# A minibinder against a bacterial DUF1499 domain

A tyrosine on one of the target's strands is the landmark of this site, surrounded by loops bearing phenylalanine, leucine and methionine. The target is a bacterial DUF1499 domain-containing protein, and the binder is a 65-residue helical minibinder. All structures and binding outcomes here come from computation, not measurement.

Target sequence: MFNFTGERPSNLGVTDGKLAACPGTPNCVNSQSDNTQSKIEPLPAKSIAEIKQVVESMDRTTIIEETDNYLYAEFKSKLMGYVDDVEFYLDPGAGVVQVRSASRLGKSDLGVNRKRVEEIRSKLQ

Starting binder: QNDDDEEDELIEEMLLEFEKAIRLFEEMFEEAAAAGHAPSPEALEFYNFLKRMREFLKRIHEARQ

Backbone model:
Amino acid sequence: MFNFTGERPSNLGVTDGKLAACPGTPNCVNSQSDNTQSKIEPLPAKSIAEIKQVVESMDRTTIIEETDNYLYAEFKSKLMGYVDDVEFYLDPGAGVVQVRSASRLGKSDLGVNRKRVEEIRSKLQ
Amino acid sequence: QNDDDEEDELIEEMLLEFEKAIRLFEEMFEEAAAAGHAPSPEALEFYNFLKRMREFLKRIHEARQ
């Protein structure tokens, strides 16, 4: 039996004001990336509580870590059980919420991580 | 609520998940081939199953249009 969950990454979080870099595969987006392939616009400055409300309104989400300026959630797919890891950092220096959304397995995500961030952006408006 | 729209959205979501799984196996097969290895019979059987399921769901989706 093949397992599509993968393993939770050990390198997530905020280090020196930055979310983890994307690994160079198209299945990762990061608002702090200089790479156009992985770059995505940051989210508007909202509280972590407001972002959490949006995340919890979406299907199959689990909050893993929450502080005053950081939120980490897992998004699980309905059929195969893919898990994508989504992080939010309320960046005081930039006045925005930085975001990273990445799949655990493979190289391609068929645009799922980018689409997810845009859905969250839409729900924050 | 429109049940047809919900069923179409579910089918589309399932197709995306199958396509991702197929892509994962193809990437794995390409890496193995570059290292001089053939796919295991079990992996190939599951890959073929995934492709059949994708085609089945595509036909259902098309018939509903």

Each candidate carries one or more edits to the binder and is compared with the parent sequence, meaning the best design so far.

## Helix 1 and the target's Met80 loop

What does p.Glu17Lys do? The binder's Glu17, on helix 1, lies against target Ser77 and Leu79. It hydrogen-bonds to Ser77 and the backbone of Lys78, Leu79 and Met80, while its own backbone bonds to target Tyr82.

Result: Predicted binding is much weaker, and the binder cannot be placed reliably. The loop's backbone NH groups probably call for an acceptor, which lysine's positively charged tip cannot supply.

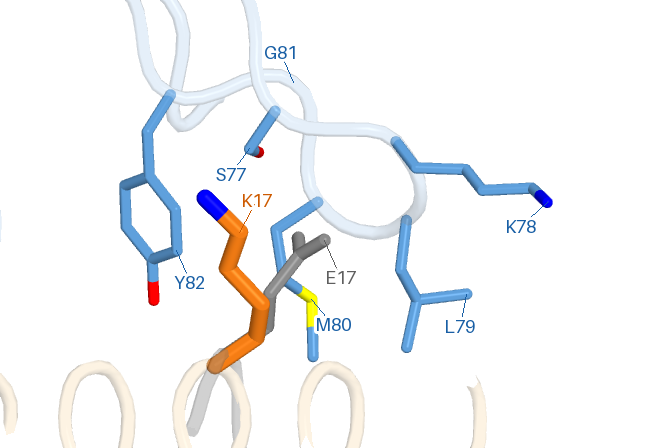
p.Glu17Lys overlaid on the parent's pose near target Ser77 to Tyr82, with the old side chain gray, the new one orange and target residues blue. Here and below, any dashes link polar atoms that lie close in one sampled model; the text counts only contacts that most of the models share.

How does p.Glu13Trp fare, one turn earlier on the helix? The binder's Glu13 forms a salt bridge with target Arg60.

Result: The candidate scores below the parent sequence. Trp13 rests on target Lys78 and Leu79, but the salt bridge is gone, binder Met14 leaves Leu79, and Glu17 fits less closely against Ser77. The ring may disturb its neighbors more than it contributes.

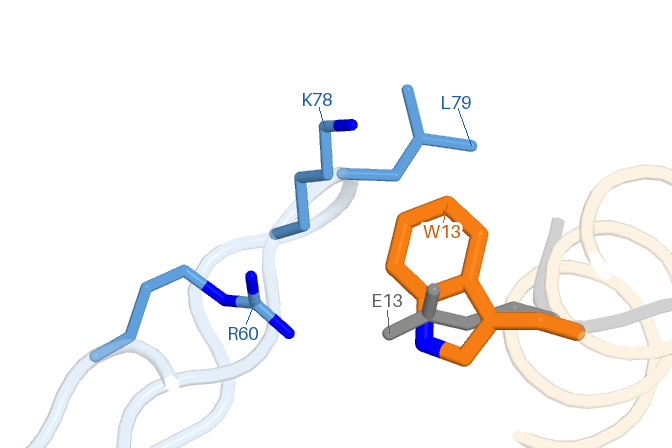
p.Glu13Trp with target Arg60, Lys78 and Leu79.

What happens with p.Glu17Tyr, which puts an aromatic ring in place of the carboxylate bonded to target Ser77 and the adjoining loop?

Result: The edit is predicted to be very harmful, leaving no trustworthy arrangement of the complex. Tyrosine can hydrogen-bond, but a lone hydroxyl on a bulky ring is probably a poor substitute for a carboxylate.

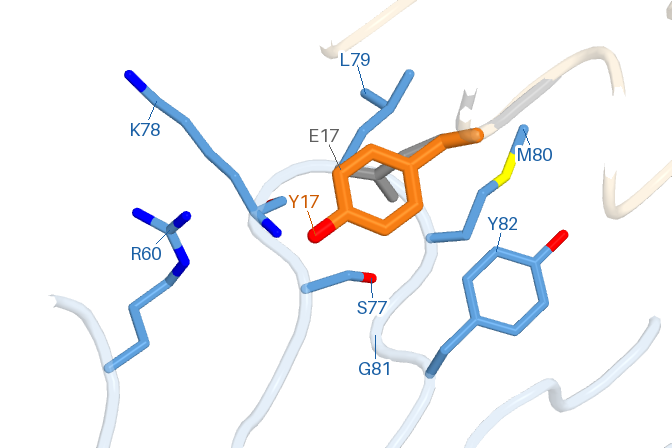
p.Glu17Tyr overlaid on the parent's pose, with target Arg60 and Ser77 to Tyr82.

What about p.Leu50Tyr on helix 2, where the binder's Leu50 only grazes target Met80?

Result: Predicted affinity is about unchanged, and the edit is not kept. Tyr50 reaches target Phe4 and Met80, and binder Met28 meets Phe2, but binder Phe25 and Phe46 lose Phe4. The gains and losses seem to cancel.

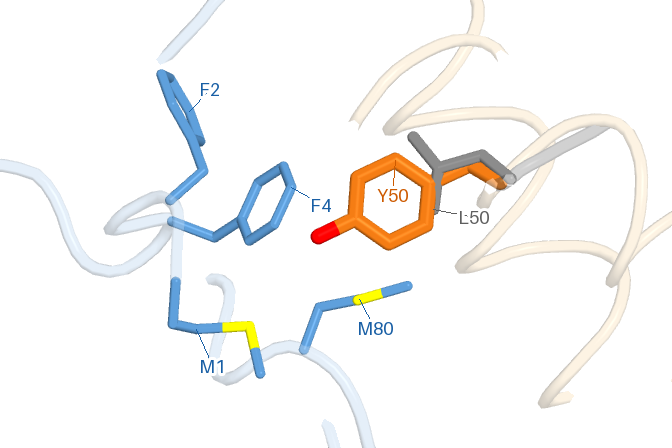
p.Leu50Tyr with target Met1, Phe2, Phe4 and Met80.

How does p.Glu17Leu compare? The outgoing glutamate both hydrogen-bonds to the target loop and leans on its Leu79.

Result: This candidate scores far below the parent sequence, and its position on the target is uncertain. Leucine might suit Leu79, but it would leave the loop's polar backbone without a partner.

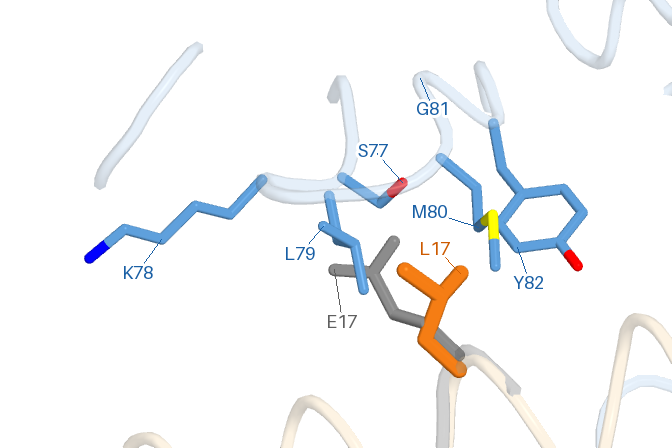
p.Glu17Leu overlaid on the parent's pose, with target Ser77 to Tyr82.

What follows from p.Ala21Leu? The binder's Ala21, on helix 1, touches target Phe4 and hydrogen-bonds to Tyr82 through its backbone.

Result: Predicted affinity is lower. Leu21 keeps both interactions and adds target Met80, yet binder Leu24 and Phe25 lose Phe4. The larger side chain probably props the two surfaces apart.

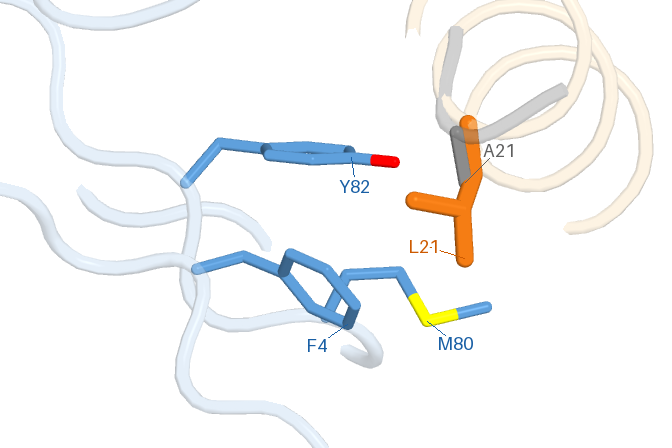
p.Ala21Leu with target Phe4, Met80 and Tyr82.

And p.Ala21Trp, which replaces the same methyl group beside target Phe4 and Tyr82 with an indole ring?

Result: Binding is predicted to be far weaker, with no dependable model of the bound state. Tryptophan does more damage than leucine, which suggests that space here is tight.

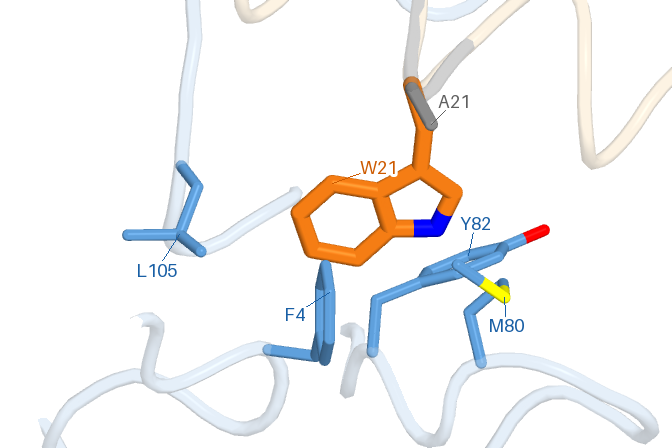
p.Ala21Trp with target Phe4, Met80, Tyr82 and Leu105.

What is the effect of p.Glu17Met, a side chain of similar reach to the glutamate that bonds to target Ser77 and the loop backbone?

Result: Predicted affinity is much lower, and the binder settles into no clear placement. Length and flexibility are apparently not enough without the carboxylate.

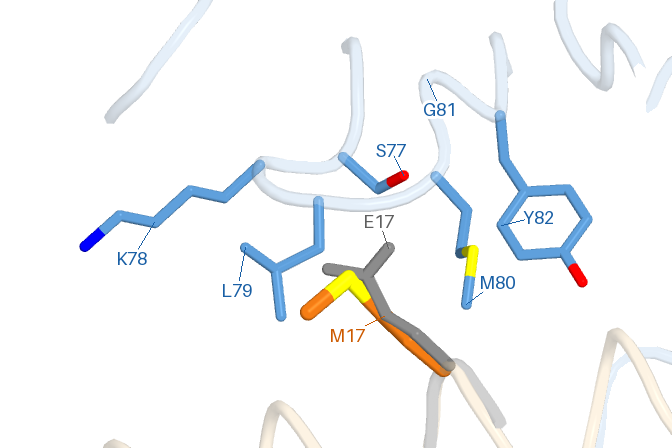
p.Glu17Met overlaid on the parent's pose, with target Ser77 to Tyr82.

## The target's Leu110 side and the binder's outer positions

What does p.Lys20Ile bring? The binder's Lys20, on helix 1, lies across target Tyr82 and Leu110.

Result: The edit is predicted to be helpful, and this candidate becomes the parent sequence. Ile20 retains both contacts and adds target Asp109, while binder Leu24 reaches Gly106 and Ala43 reaches Phe2. A compact hydrocarbon probably fits between the ring and the leucine better than a flexible, charged chain.

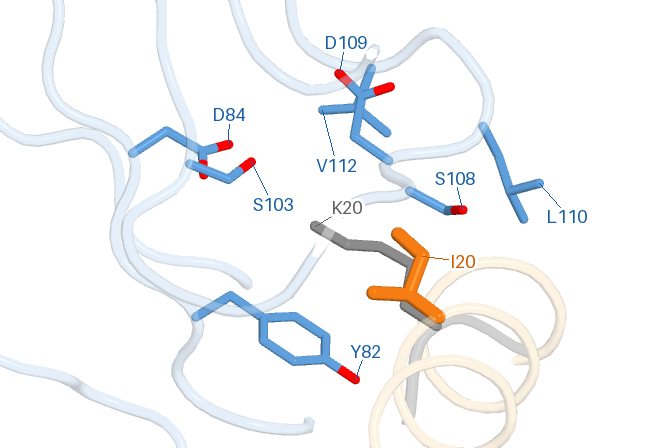
p.Lys20Ile with target Tyr82, Asp109, Leu110 and neighboring residues.

What comes of p.Ala32Asn? The binder's Ala32, late in helix 1, has no lasting contact with the target.

Result: The candidate scores level with the parent sequence, which stays in place. Asn32 also remains clear of the target, so its amide presumably has nothing to offer the interface.

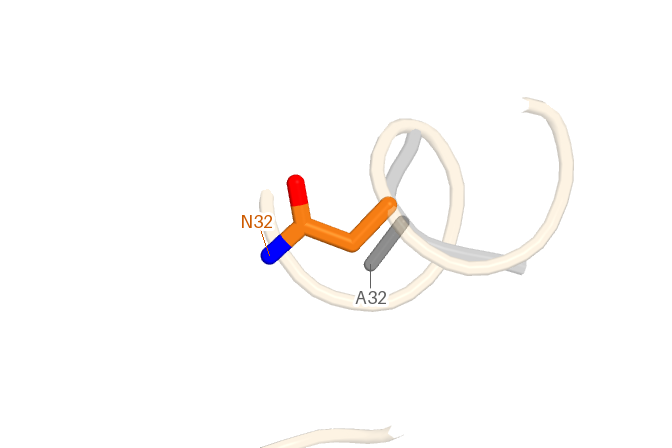
p.Ala32Asn, with no target residue near enough to draw.

How does p.Arg54Tyr do on helix 2, where the binder's Arg54 does not engage the target?

Result: It is predicted to be harmless but brings no gain, and is set aside. Tyr54 finds no partner either, which likely explains why trading a charge for a ring matters so little.

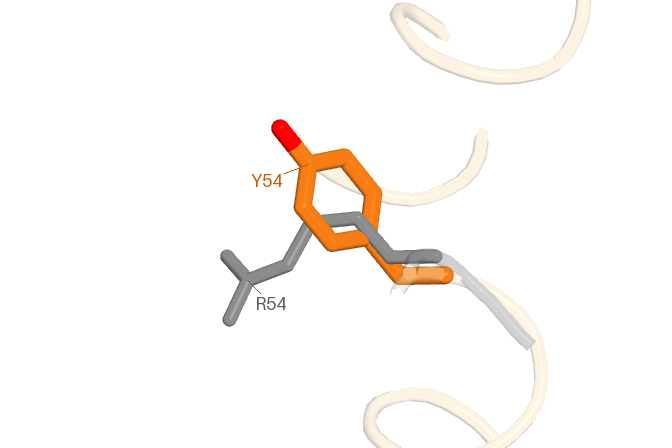
p.Arg54Tyr, with no target residue within drawing range.

What about p.Glu42Ser, at a helix 2 glutamate that just brushes target Phe2?

Result: Predicted binding is much the same, so the parent sequence stands. Ser42 is equally marginal against Phe2, and binder Leu24 loses target Gly106. Neither contact appears to matter much.

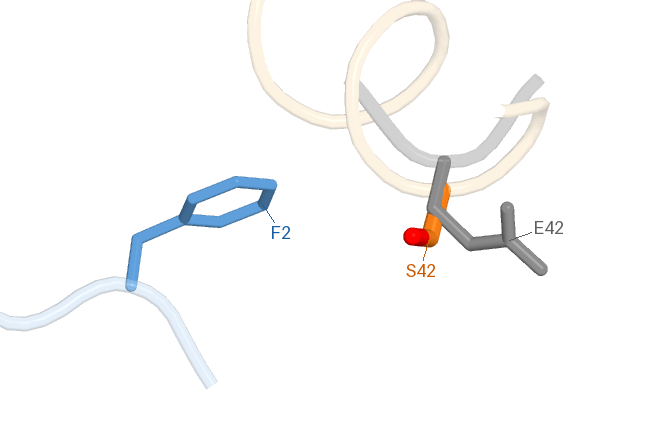
p.Glu42Ser with target Phe2.

## The middle of helix 1, facing target Tyr82

What happens when p.Glu17Asp shortens the acidic side chain? In the current parent sequence, Glu17 has its original hydrogen bonds and lies against target Ser77, Leu79 and Tyr82.

Result: Predicted binding is weaker, though the loss is milder than with the earlier replacements. Asp17 still bonds to target Ser77 and the loop backbone and touches Leu79 and Met80, and binder Ala21 also meets Met80. However, position 17 loses both its contact and its backbone bond with Tyr82. The carboxylate seems to preserve the anchor, while glutamate's extra carbon gives better spacing.

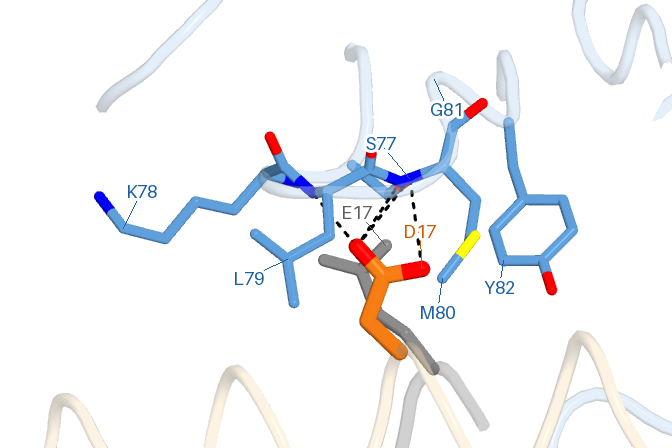
p.Glu17Asp with target Ser77 to Tyr82.

How does p.Glu17Tyr behave with Ile20 present? It again removes the glutamate bonded to target Ser77 and the loop backbone.

Result: Once more it scores far below the parent sequence and yields no credible complex. The improvement at position 20 apparently cannot make up for the missing carboxylate.

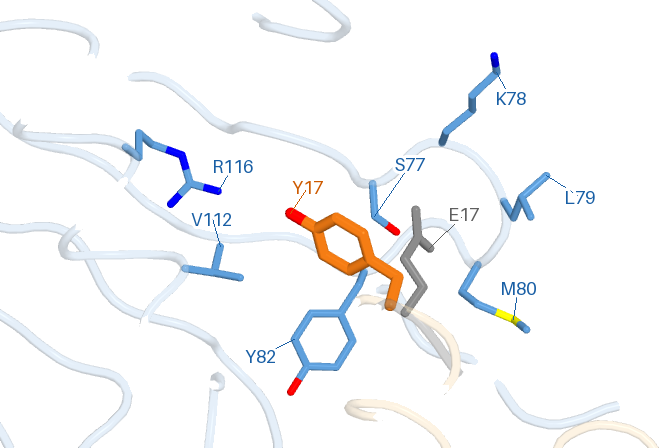
p.Glu17Tyr with target Ser77 to Met80, Tyr82, Val112 and Arg116.

What does p.Ala21Gly do? It removes the methyl group that touches target Phe4, at a residue whose backbone bonds to Tyr82.

Result: Predicted affinity is higher, making this the new parent sequence. Gly21 keeps the backbone bond and gives up Phe4. Binder Phe46 and Leu50 now rest on target Met80, while Leu24 loses Gly106. Glycine usually destabilizes a helix, but here it probably lets the surfaces draw closer, consistent with the penalties for leucine and tryptophan.

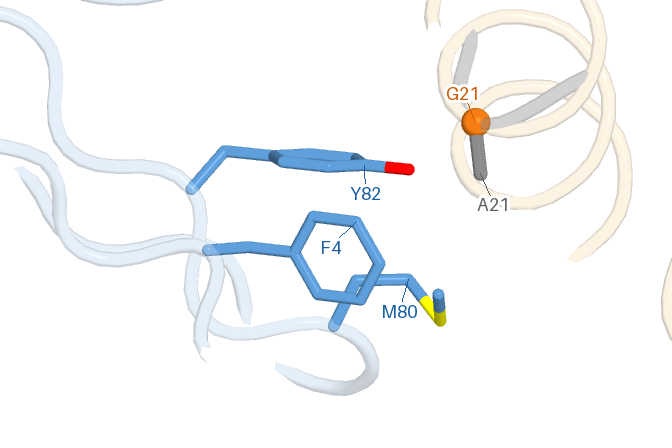
p.Ala21Gly with target Phe4, Met80 and Tyr82.

## The flanks of the interface

How does p.Glu13Asp + p.Met14Gln + p.Leu24Val + p.Glu42Trp fare? On helix 1, Glu13 pairs with target Arg60, Met14 touches Leu79, and Leu24 touches Phe4, Tyr82 and Leu105. On helix 2, Glu42 skims target Phe2.

Result: Together the edits are predicted to be harmful. Asp13 and Trp42 hold no contact, Gln14 stays on target Leu79, and Val24 only grazes Leu105 and Gly106. Binder Glu27 gains hydrogen bonds to target Ser108, but binder Leu10 loses Lys78, and Phe46 and Leu50 lose Met80. Thinner hydrophobic packing and the lost salt bridge are plausible causes, though no single edit can be blamed.

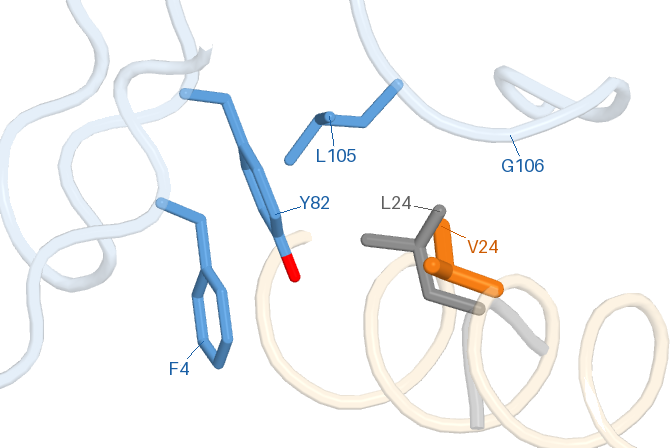
p.Leu24Val with target Phe4, Tyr82, Leu105 and Gly106.

What about p.Phe18Tyr + p.Glu19Leu + p.Glu42Asp + p.Leu50Met? On helix 1, Phe18 covers target Leu79 and Met80, and Glu19 touches Leu110. On helix 2, Glu42 brushes target Phe2 and Leu50 meets Met80.

Result: Predicted binding is much weaker. Tyr18 retains only target Met80, Leu19 stays on Leu110, and Asp42 and Met50 are out of contact. Binder Leu16, Arg23 and Phe25 lose target Val112, Leu110 and Phe4, respectively. The interface seems to loosen broadly, but the edits' separate roles are unknown.

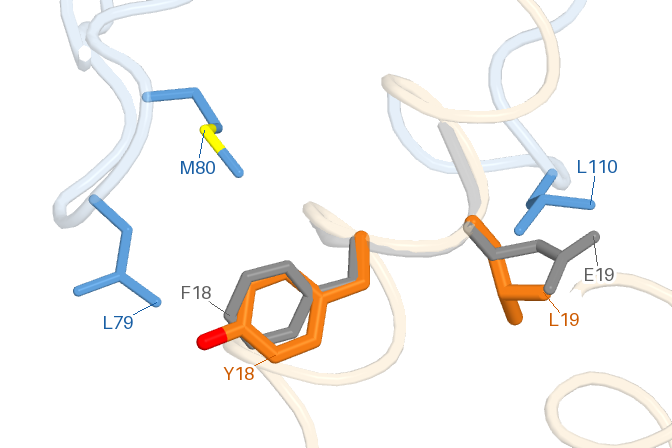
p.Phe18Tyr + p.Glu19Leu with target Leu79, Met80 and Leu110.

What is the effect of p.Arg23Leu on helix 1, where the binder's Arg23 lies against target Leu110?

Result: Predicted affinity hardly moves, and the edit is not adopted. Leu23 makes the same contact, suggesting that leucine and the hydrocarbon stem of arginine serve about equally well.

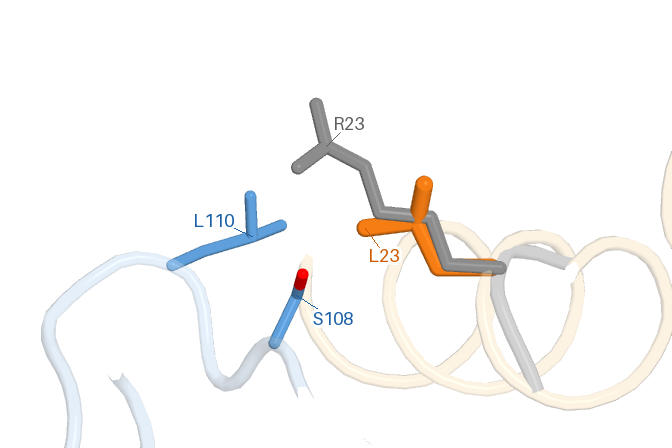
p.Arg23Leu with target Ser108 and Leu110.

What comes of p.Leu16Thr + p.Phe18Leu + p.Arg54Tyr + p.His61Phe? On helix 1, Leu16 touches target Leu110 and Val112, and Phe18 touches Leu79 and Met80. Arg54 and His61, on helix 2, have no regular target partner.

Result: The candidate scores above the parent sequence, and all its edits are carried forward. Thr16 keeps only target Leu110 and Leu18 only Leu79, while Tyr54 and Phe61 remain out of contact. Binder Leu24 loses target Tyr82, and Phe46 loses Met80. These contacts do not explain the gain. The edit at position 54 was neutral alone in an earlier parent, and the others were never tried separately.

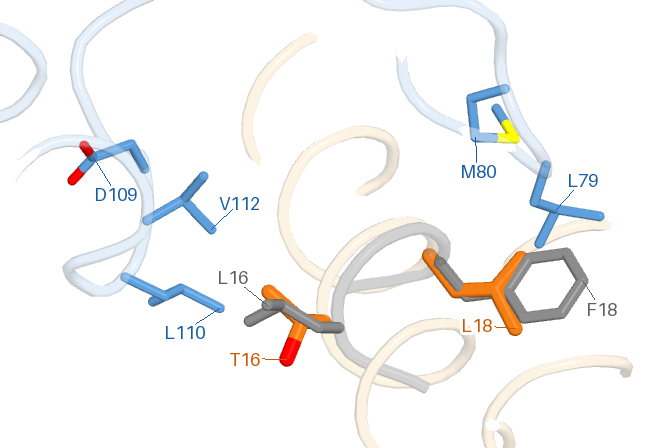
p.Leu16Thr + p.Phe18Leu with target Leu79, Met80, Asp109, Leu110 and Val112.

## The whole interface

That last candidate is the best overall, carrying p.Leu16Thr + p.Phe18Leu + p.Lys20Ile + p.Ala21Gly + p.Arg54Tyr + p.His61Phe. Its predicted binding is far stronger than the starting binder's, and its interface is modelled with confidence.

Final binder: QNDDDEEDELIEEMLTELEIGIRLFEEMFEEAAAAGHAPSPEALEFYNFLKRMYEFLKRIFEARQ

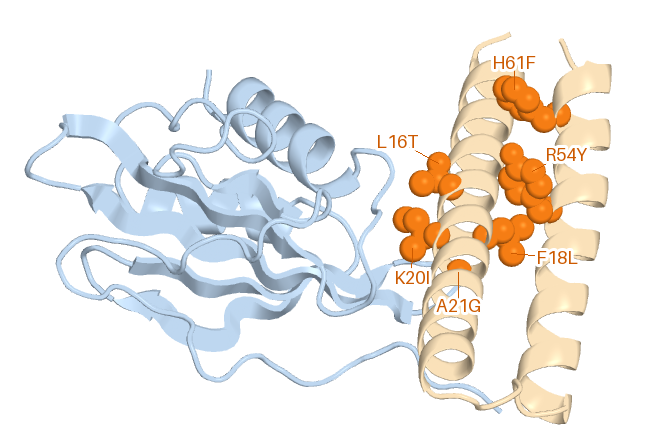
The whole final complex, with the target pale blue, the binder pale orange and side chains that differ from the start as orange spheres.

What does this target want from a binder? Above all, the predictions favor glutamate at binder position 17, bonded to target Ser77 and the backbone of Lys78 to Met80. Beside target Tyr82, they favor a compact hydrophobic side chain such as isoleucine at binder position 20, and glycine at 21.

Around that center, the preferred model covers the target's nonpolar residues. Binder Met14 and Leu18 meet Leu79, Leu50 meets Met80, Leu24 meets Phe4 and Leu105, and Phe25 and Phe46 meet Phe2 and Phe4. At the edge, binder Arg23 and Glu27 hydrogen-bond to the target's Lys107–Ser108 stretch. These supporting roles rest mostly on the modelled structure, and binder positions 23, 32, 42, 50 and 54 each tolerate the single edit tried alone there.

The predictions argue against removing or shortening the acid at binder position 17, adding bulk at 21, or placing tryptophan at 13. They also caution against judging an edit by its own new contacts, since a larger side chain can gain a partner while its neighbors lose theirs.